Mutating a minibinder against a Marinobacterium DUF7673 protein

The binder covered a mostly positively charged surface on a DUF7673 domain-containing protein from Marinobacterium. This surface ran from a helical patch, along a loop and a short strand, to the end of the chain. All structures and binding outcomes here came from computation, not experiment.

Target sequence: MDPNYSASVKLLLDYALNQSGSGASTAAQVLLSTYNSYNYHVALVDLTLLDEKGYNAALSVIRGRAESRMEPHSVIENGDDLFEKLESRWRHLGTGFRHRDLYIRKPIIQWQCPDCGAITDDYAHGPYPGRIDGRPVCDSWSDAHPEDEYSVMSPLAPK

Starting binder, a 63-residue design with three helices: GNFFADDVREYLSLAAIALSEESLAELEAEGDDVIAAIEASDDEYEQFQILENYFDTIDDYLR

Predicted starting complex, target first:
């Protein structure tokens, strides 16, 4: 095991659990992305927000995770408890908050097809896949749909 | 700037298309108090919890 890996995880944990601001946030992103890459990412340019010690520790954690294939909580004492605390404090760093146009929580509303009357629950207005002008297209099978045009849905009556 | 306060404004503006004028006015008034509470907090996790509770309230109106 890379001896710098464990020490660097501890240093970044100290930043993320005991400080605030962009350095603490970036330290948390590095730790969480090496812990659970499905839910957490780190933008490489954000590493520039760390001081020299934090930057070098971040590089060591990335290298240690990639080379040893050991998750960062497994290379320190009490790692399970510390990463549970880390995740509880920094859960809002999940990918939806980092990529607001793609991942931020959005309201679900009811949409209705003007041609066939079908109702579906979907995200409010937005540039999601399969939409026209930010609105869902009805995919219900119905003879009521125009033959050569999409049936673009409308919000159901306001509540 | 405070990301969560911006998120509060955006979520309501997106939901507004599905809300009556009365419901929107009620949620806007509550939203002002929510933003003030978020801006007064110095704990990002607390700010997130305040935001999530408000979004749940909006979802209840939409449902």
């Amino acid at each position: 095991m890379d001896p710098n890996y464990s020490a660097s995880v501890k240093l970044l944990l100290d930043y993320a659990l005991n400080q605030s601001g962009s350095g603490a946030s970036t330290a948390a992103q590095v730790l969480l992305s090496t812990y659970n890459s499905y839910n957490y990412h780190v933008a490489l340019v954000d590493l520039t927000l760390l001081d020299e010690k934090g930057y070098n520790a971040a590089l060591s954690v990335i290298r240690g995770r990639a080379e040893s294939r050991m998750e960062p909580h497994s290379v320190i004492e009490n790692g399970d408890d510390l990463f549970e605390k880390l995740e509880s404090r920094w859960r809002h760093l999940g990918t939806g908050f980092r990529h607001r146009d793609l991942y931020i929580r959005k309201p679900i509303i009811q949409w209705q097809c003007p041609d066939c009357g079908a109702i579906t629950d979907d995200y409010a207005h937005g540039p999601y896949p399969g939409r026209i002008d930010g609105r869902p297209v009805c995919d219900s099978w119905s003879d009521a749909h125009p033959e050569d045009e999409y049936s673009v849905m409308s919000p159901l009556a306001p509540k | 700037g405070n990301f969560f306060a911006d998120d509060v404004r955006e979520y309501l503006s997106l939901a507004a298309i599905a809300l009556s004028e009365e419901s929107l006015a009620e949620l806007e008034a509550e939203g002002d108090d929510v933003i003030a509470a978020i801006e007064a907090s110095d704990d990002e996790y607390e700010q997130f919890q305040i935001l999530e509770n408000y979004f749940d309230t909006i979802d209840d109106y939409l449902r």

Each round mutated the baseline, the best design up to that point. Residues numbered up to 63 belong to the binder, and all higher numbers belong to the target.

Round 1 changed phenylalanine 3 to lysine, glutamate 44 to aspartate, tyrosine 45 to phenylalanine and phenylalanine 55 to tryptophan. Phe3 had rested on the target's Arg100 and Phe55 on Arg105, while Glu44 hydrogen-bonded to His92 and Tyr45 grazed Arg91. The variant was a far poorer predicted binder and could not be placed reliably. Lysine near Arg100 may have been repelled, though no single mutation could be blamed.

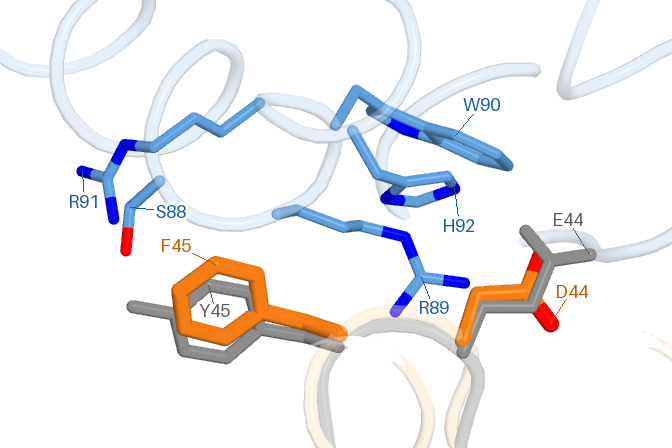
Tyrosine 45 to phenylalanine and glutamate 44 to aspartate, overlaid on the earlier pose near Arg91 and His92, with old side chains gray, new ones orange and target residues blue. Dashes in these pictures mark polar contacts in a single prediction; the text goes by what most predictions agree on, which may be fewer bonds.

Round 2 took phenylalanine 3 to methionine, aspartate 7 to serine, phenylalanine 48 to asparagine and aspartate 56 to glutamate. Phe3 and Phe48 had packed against Arg100 and Phe97, respectively. Asp7 had touched Ile104 and formed a salt bridge with Arg100, as Asp56 had with Arg105. This design ranked lower, with an uncertain pose. Small, polar asparagine was probably a poor partner for the ring of Phe97.

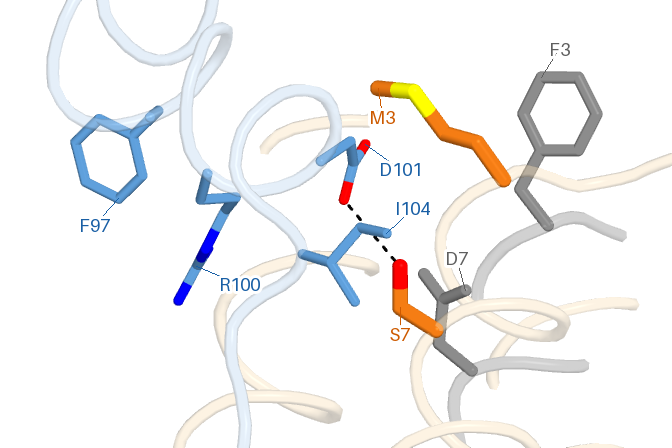
Aspartate 7 to serine and phenylalanine 3 to methionine, with the target's Phe97, Arg100, Asp101 and Ile104.

In round 3, tyrosine 11 went to valine and serine 23 to glutamate. Tyr11 had lain across the target loop at Arg105, Lys106 and Pro107, and Ser23 had hydrogen-bonded to the backbone of Lys159. By the model, binding became much less likely, and no dependable pose emerged. Valine may have been too short to span the loop.

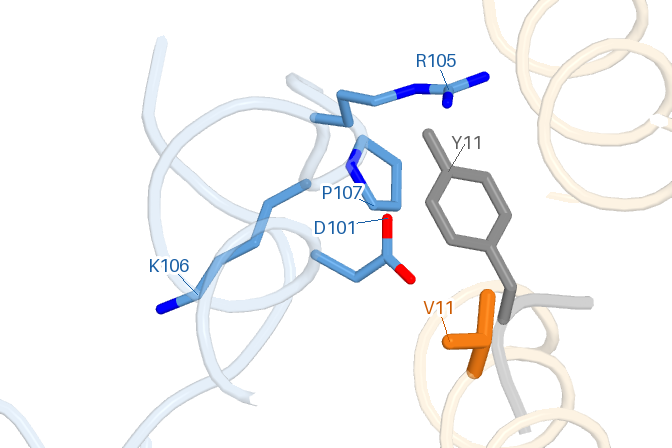
Tyrosine 11 to valine, beside the target's Arg105, Lys106 and Pro107.

Round 4 combined phenylalanine 3 to arginine, tyrosine 11 to phenylalanine, leucine 14 to phenylalanine and leucine 62 to glutamate. The original residues had met Arg100, the Arg105 loop, Pro107 and Ile109, in that order. The result was expected to be a much weaker binder, and its placement was unclear. New charges beside positive Arg100 and nonpolar Ile109 were plausible liabilities.

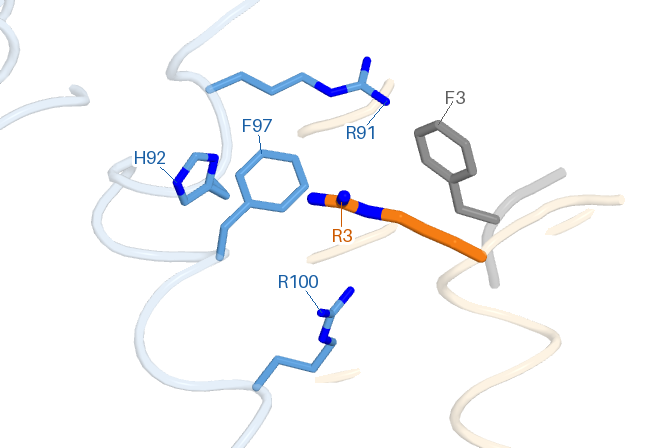
Phenylalanine 3 to arginine, with the target's Arg91, His92, Phe97 and Arg100.

Round 5 paired phenylalanine 3 to methionine with leucine 62 to glutamate, replacing the side chains on Arg100 and Ile109. It ranked far lower, without a trustworthy pose. Setting a carboxylate against isoleucine costs it water without supplying a polar partner, which may have contributed.

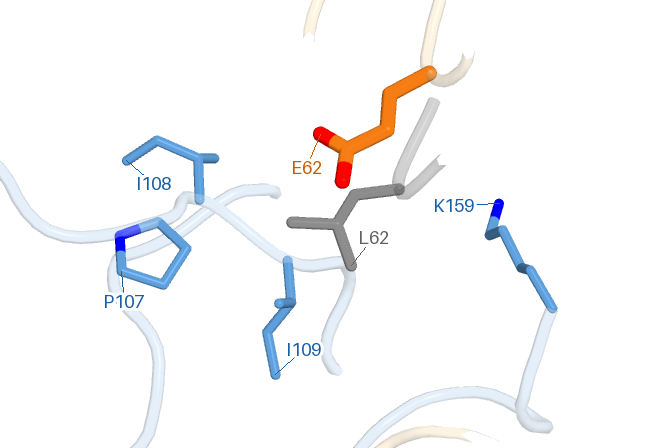
Leucine 62 to glutamate, overlaid on the earlier pose near the target's Pro107, Ile109 and Lys159.

Round 6 changed serine 23 to tyrosine, glutamate 44 to methionine, aspartate 59 to tryptophan and leucine 62 to glutamine. These positions had supplied hydrogen bonds to Lys159 and His92, a salt bridge to Arg105 and packing on Ile109. The model judged the variant far less likely to bind and could not settle its position. Removing acidic groups presumably weakened the attraction to this basic surface.

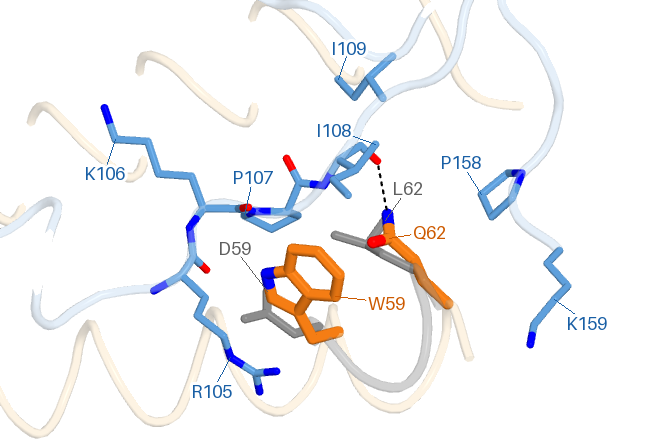
Aspartate 59 to tryptophan and leucine 62 to glutamine, along the target's Arg105 to Ile109.

Round 7 tried tyrosine 11 to tryptophan, on the Arg105 loop, with glutamate 52 to methionine, at a salt bridge to Arg105 itself. This was a much poorer predicted binder with no reliable pose. Methionine cannot pair with a charge, and the larger ring may have fitted the loop badly.

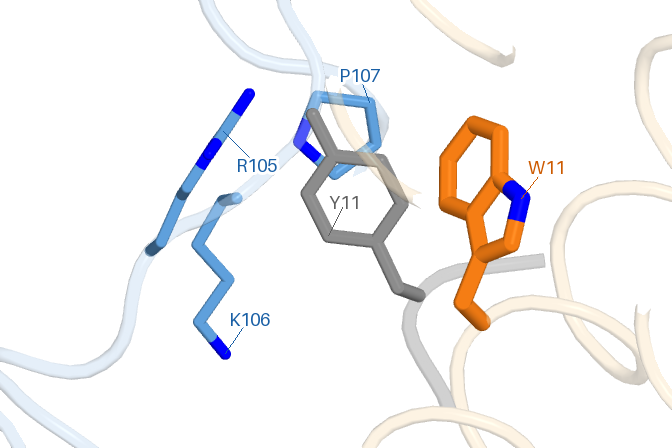
Tyrosine 11 to tryptophan, overlaid on the earlier pose against the target's Arg105, Lys106 and Pro107.

In round 8, the mutations were aspartate 7 to tyrosine and leucine 14 to valine. Asp7 had engaged Arg100 and Ile104, and Leu14 had leaned on Pro107. The design ranked far lower, and its docking was doubtful. Tyrosine may have crowded the site, while valine's branching close to the backbone tends to destabilize helices.

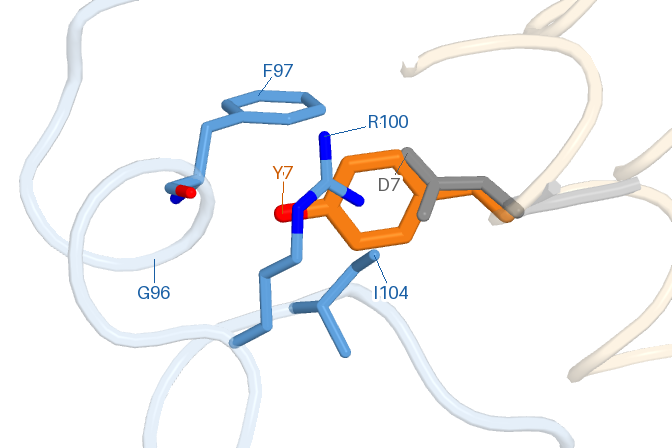
Aspartate 7 to tyrosine, overlaid on the earlier pose near the target's Phe97, Arg100 and Ile104.

Round 9 changed aspartate 7 to glutamate and tyrosine 45 to phenylalanine. Asp7 had contacted Arg100 and Ile104, whereas Tyr45 had only brushed Arg91. The variant was a better predicted binder and became the baseline, carrying both mutations forward. Glu7 kept Ile104 but moved its salt bridge to Lys106, and Phe45 packed against Arg91, His92 and Phe97. Nearby, Phe3 reached Ile104, Phe48 reached Gly96 and Glu44 paired with Arg100. Losing the hydroxyl may have let the ring settle closer, although the same mutation had not rescued round 1 and Glu7 could share the credit.

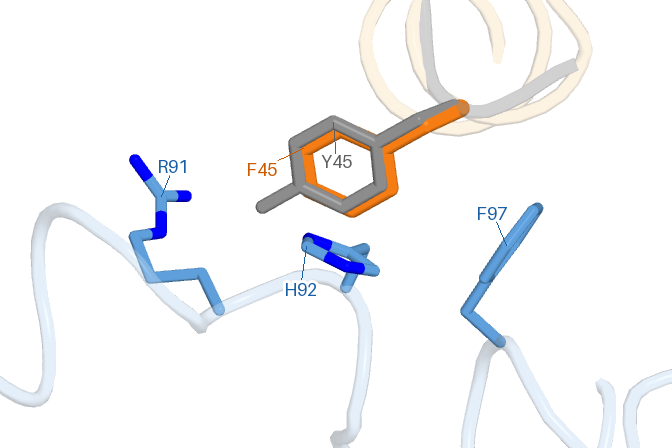
Tyrosine 45 to phenylalanine by the target's Arg91, His92 and Phe97, with the old binder overlaid on the new pose.

Round 10 took phenylalanine 3 to tyrosine, serine 20 to glycine, glutamate 44 to arginine and leucine 62 to isoleucine. Phe3 had touched Arg100, Asp101 and Ile104, and Ser20 had skimmed Pro158 and Lys159. Glu44 had engaged Phe97 and Arg100, and Leu62 had covered Ile109. A much weaker binder was expected, with no credible pose. Reversing the charge opposite Arg100 was a likely contributor.

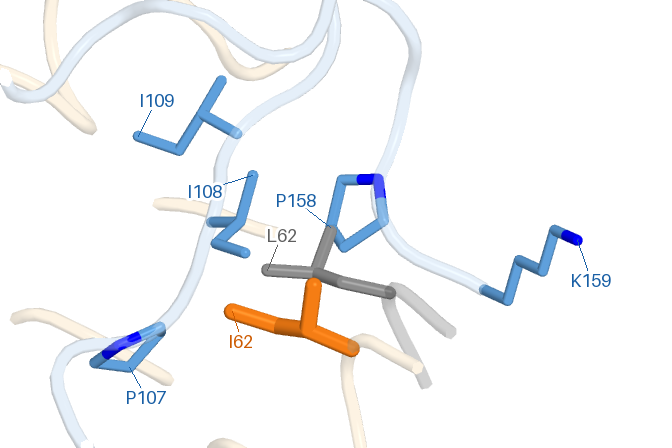
Leucine 62 to isoleucine, with the target's Pro107, Ile108, Ile109 and Lys159.

Round 11 joined phenylalanine 48 to leucine, over Gly96 and Phe97, with leucine 62 to methionine, over Ile109. The pair ranked far lower. Met62 held on to Ile109 and added a backbone hydrogen bond to Lys159, but Leu48 left its partners and merely brushed Tyr103 and Ile104. The Glu44 bridge to Arg100 and the Phe45 contact with His92 also disappeared. This suggested that a broad ring at position 48 steadied the whole patch.

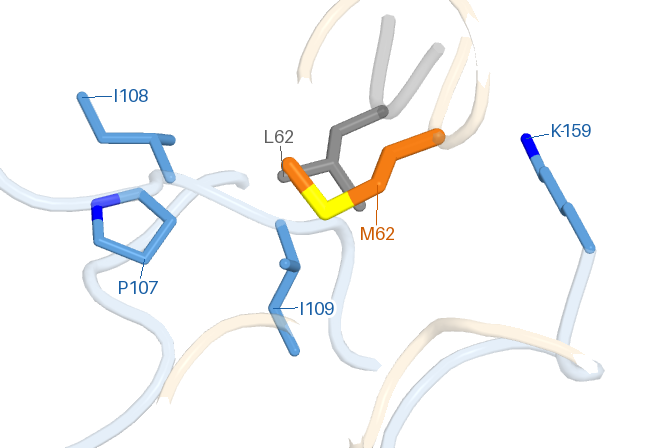
Leucine 62 to methionine, near the target's Pro107, Ile109 and Lys159.

Round 12 changed leucine 14 to proline and leucine 19 to isoleucine. Leu14 had packed on Pro107 and His125, while Leu19, in a binder loop, had lightly touched Pro158 and Lys159. The variant was far less likely to bind, by the model, which found no convincing placement. Proline lacks the backbone hydrogen that helices rely on and probably distorted the first helix.

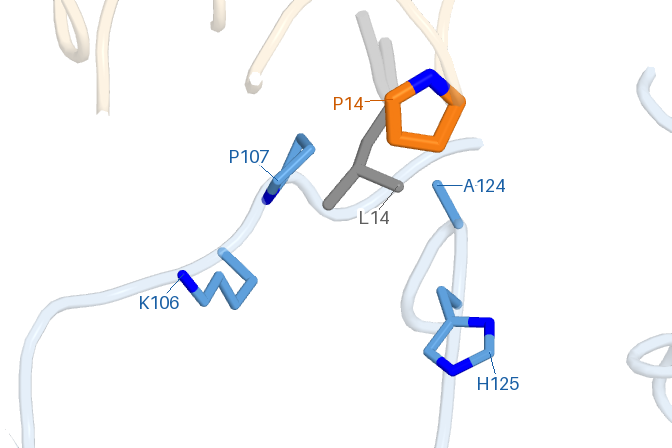
Leucine 14 to proline, overlaid on the earlier pose near the target's Pro107 and His125.

In round 13, glutamate 7 went to glutamine and leucine 14 to aspartate. Glu7 had met Ile104 and Lys106, and Leu14 had met Pro107 and His125. The outcome was a far poorer predicted binder. Glutamine could not keep the salt bridge to Lys106, but without a reliable pose the cause remained open.

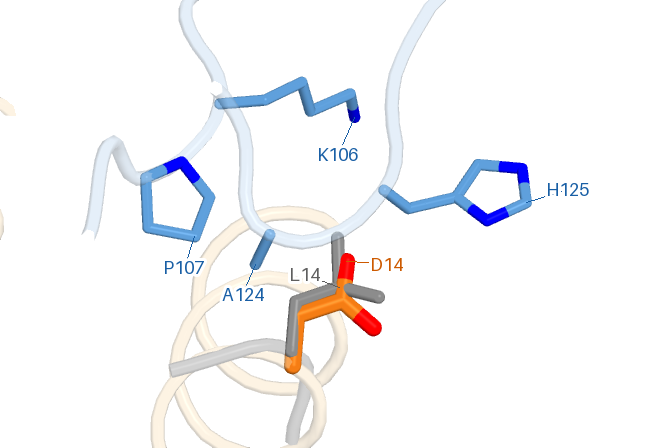
Leucine 14 to aspartate, overlaid on the earlier pose beside the target's Lys106, Pro107 and His125.

Round 14 changed phenylalanine 48 to tryptophan and glutamine 49 to glutamate. Phe48 had covered Gly96 and Phe97, and Gln49 had no lasting partner. This design was expected to be a stronger binder, and both mutations entered the baseline. Trp48 kept the same partners, while Glu49 formed a salt bridge with Arg91. Ile17 gained Ala124, though Phe3 lost Arg100 and Ile104 and Phe4 lost Phe97. Glycine leaves room for a wide ring, so tryptophan, the new charge pair or both may have helped.

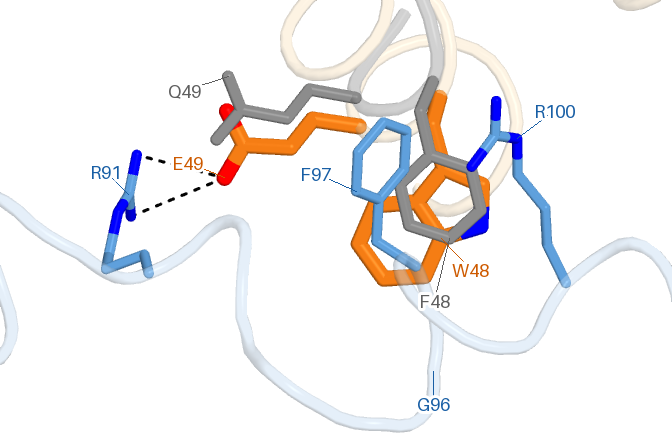
Phenylalanine 48 to tryptophan and glutamine 49 to glutamate, with the target's Arg91, Gly96, Phe97 and Arg100.

Round 15 combined alanine 18 to leucine, glutamate 44 to valine, glutamate 52 to arginine and arginine 63 to leucine. Ala18 had sat against Ile109, Glu44 against Phe97 and Arg100, and Glu52 against Arg105; Arg63 had no regular contact. The variant ranked far lower and lacked a dependable pose. It gave up the acids facing Arg100 and Arg105, and leucine may have overfilled alanine's space.

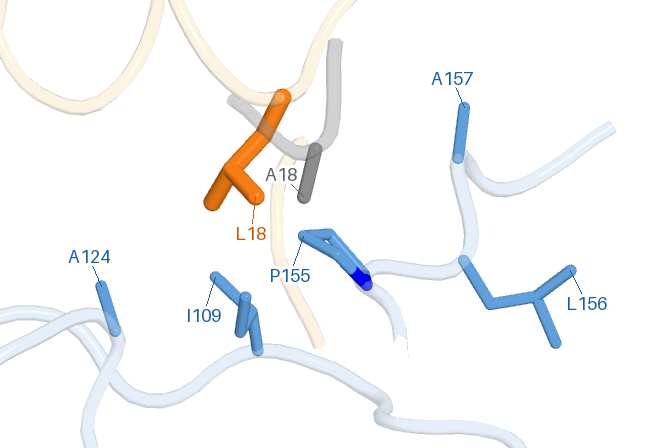
Alanine 18 to leucine, overlaid on the earlier pose near the target's Ile109, Ala124 and Pro155.

Round 16 took tryptophan 48 to proline and glutamate 52 to alanine, replacing the ring on Gly96 and Phe97 and an acid paired with Arg105. By the model, binding was much less likely. The binder shifted, leaving Pro48 without a stable contact and Ala52 hardly reaching Arg105. Ile17 lost Ile109 and Ala124, and Glu44 lost its bridge to Arg100. Proline probably disturbed the third helix as well as removing the ring.

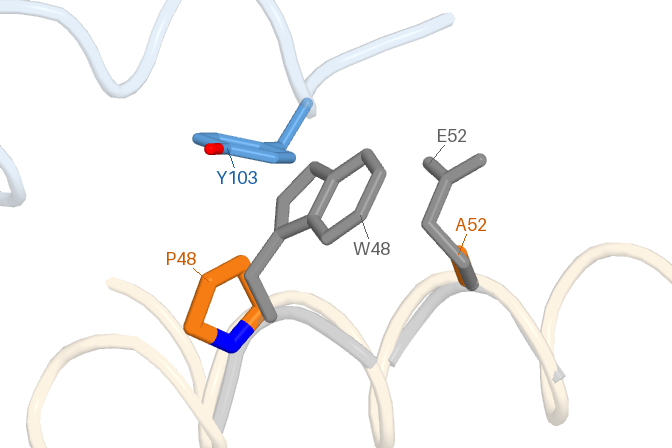
Tryptophan 48 to proline and glutamate 52 to alanine, with the target's Tyr103 and the old binder overlaid on the new pose.

Round 17 tried leucine 14 to isoleucine and phenylalanine 45 to tryptophan. Leu14 had rested on Pro107, and Phe45 among Arg91, His92 and Phe97. A much weaker binder was expected, and its pose was unresolved. Tryptophan may have been too large here, although isoleucine's branching could also have mattered.

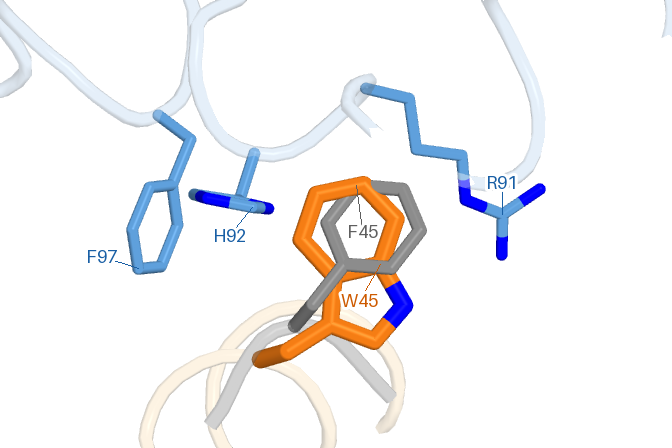
Phenylalanine 45 to tryptophan, among the target's Arg91, His92 and Phe97.

Round 18 changed glutamate 7 to glutamine, leucine 14 to aspartate, isoleucine 50 to leucine and phenylalanine 55 to leucine. Glu7 by then only grazed Ile104, Leu14 lay on Pro107, Ile50 had no consistent target contact and Phe55 lay on Arg105. The variant ranked higher, and all four mutations passed into the baseline. Gln7 packed on Ile104, Asp14 on Pro107 and His125, and Leu55 on Arg105, while Leu50 still had no steady partner. Phe3 gained Asp101 and Ile104, and Ile17 lost Ala124.

The first two mutations had fared badly in round 13, so context evidently mattered. Glu7 no longer had a salt bridge to lose, Trp48 and Glu49 were present, and the new leucines may have favored the third helix. The contacts did not distinguish these explanations.

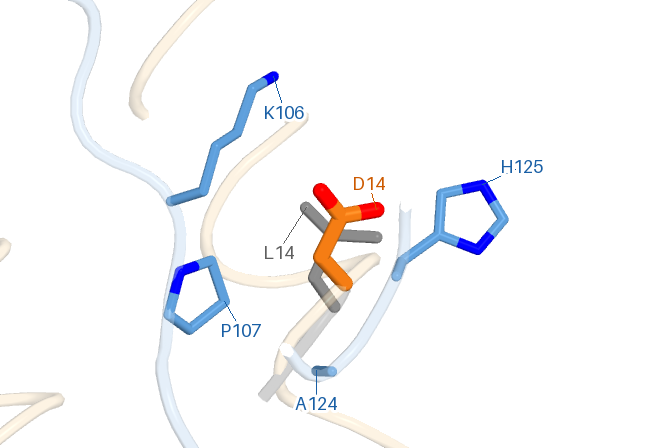
Leucine 14 to aspartate, with the target's Lys106, Pro107, Ala124 and His125.

Round 19 changed glutamine 7 to glutamate and aspartate 56 to serine, at the contact with Ile104 and a salt bridge to Arg105. It gave a poorer predicted binder. Glu7 only skimmed Ile104 and Arg105, and Ser56 scarcely reached Arg105. Trp48 gained Arg100, but Phe3 lost Asp101. The missing salt bridge and looser packing could each have contributed.

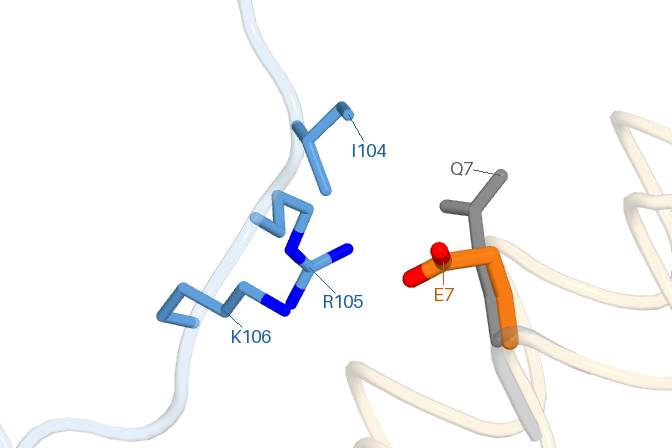
Glutamine 7 to glutamate, near the target's Ile104, Arg105 and Lys106.

The best design was that of round 18, a far better predicted binder than the start, with a confidently modelled interface. It had accumulated Gln7, Asp14, Phe45, Trp48, Glu49, Leu50 and Leu55.

Final sequence: GNFFADQVREYLSDAAIALSEESLAELEAEGDDVIAAIEASDDEFEQWELLENYLDTIDDYLR

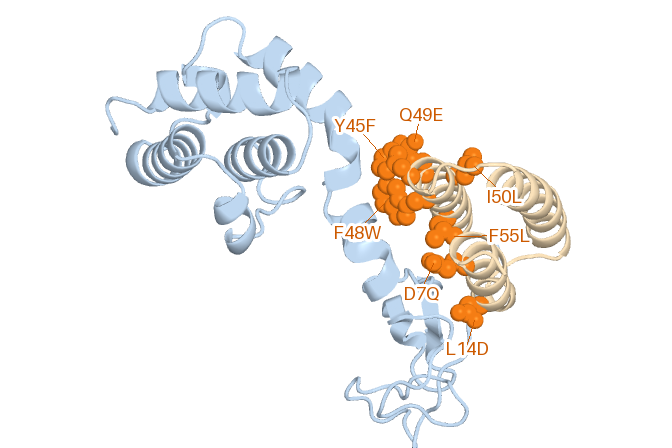
The final complex, with the target pale blue, the binder pale orange and side chains that differ from the start as orange spheres.

The predictions favored aromatic packing supported by acidic side chains, although no mutation was tested alone. On the target's helical patch, the preferred rings were the binder's Phe45 against Arg91, His92 and Phe97, and Trp48 over Gly96 and Phe97. Around them, Glu49 paired with Arg91 and Glu44 with Arg100, while Glu52, Asp56 and Asp59 converged on Arg105 beside Leu55.

Along the target's loop and strand, the favored design kept Phe3 and Gln7 on Ile104, Tyr11 across Arg105 to Pro107, and small Ala18 and nonpolar Leu62 on Ile109. Ala18 and Ser23 also hydrogen-bonded to the backbone of Lys159. Glutamine at position 7 and aspartate at 14 suited only one of the settings tried. The predictions argued against removing or reversing the acids facing arginines, giving up the ring at 48, replacing Tyr11 or Leu62, and putting proline into the binder's helices.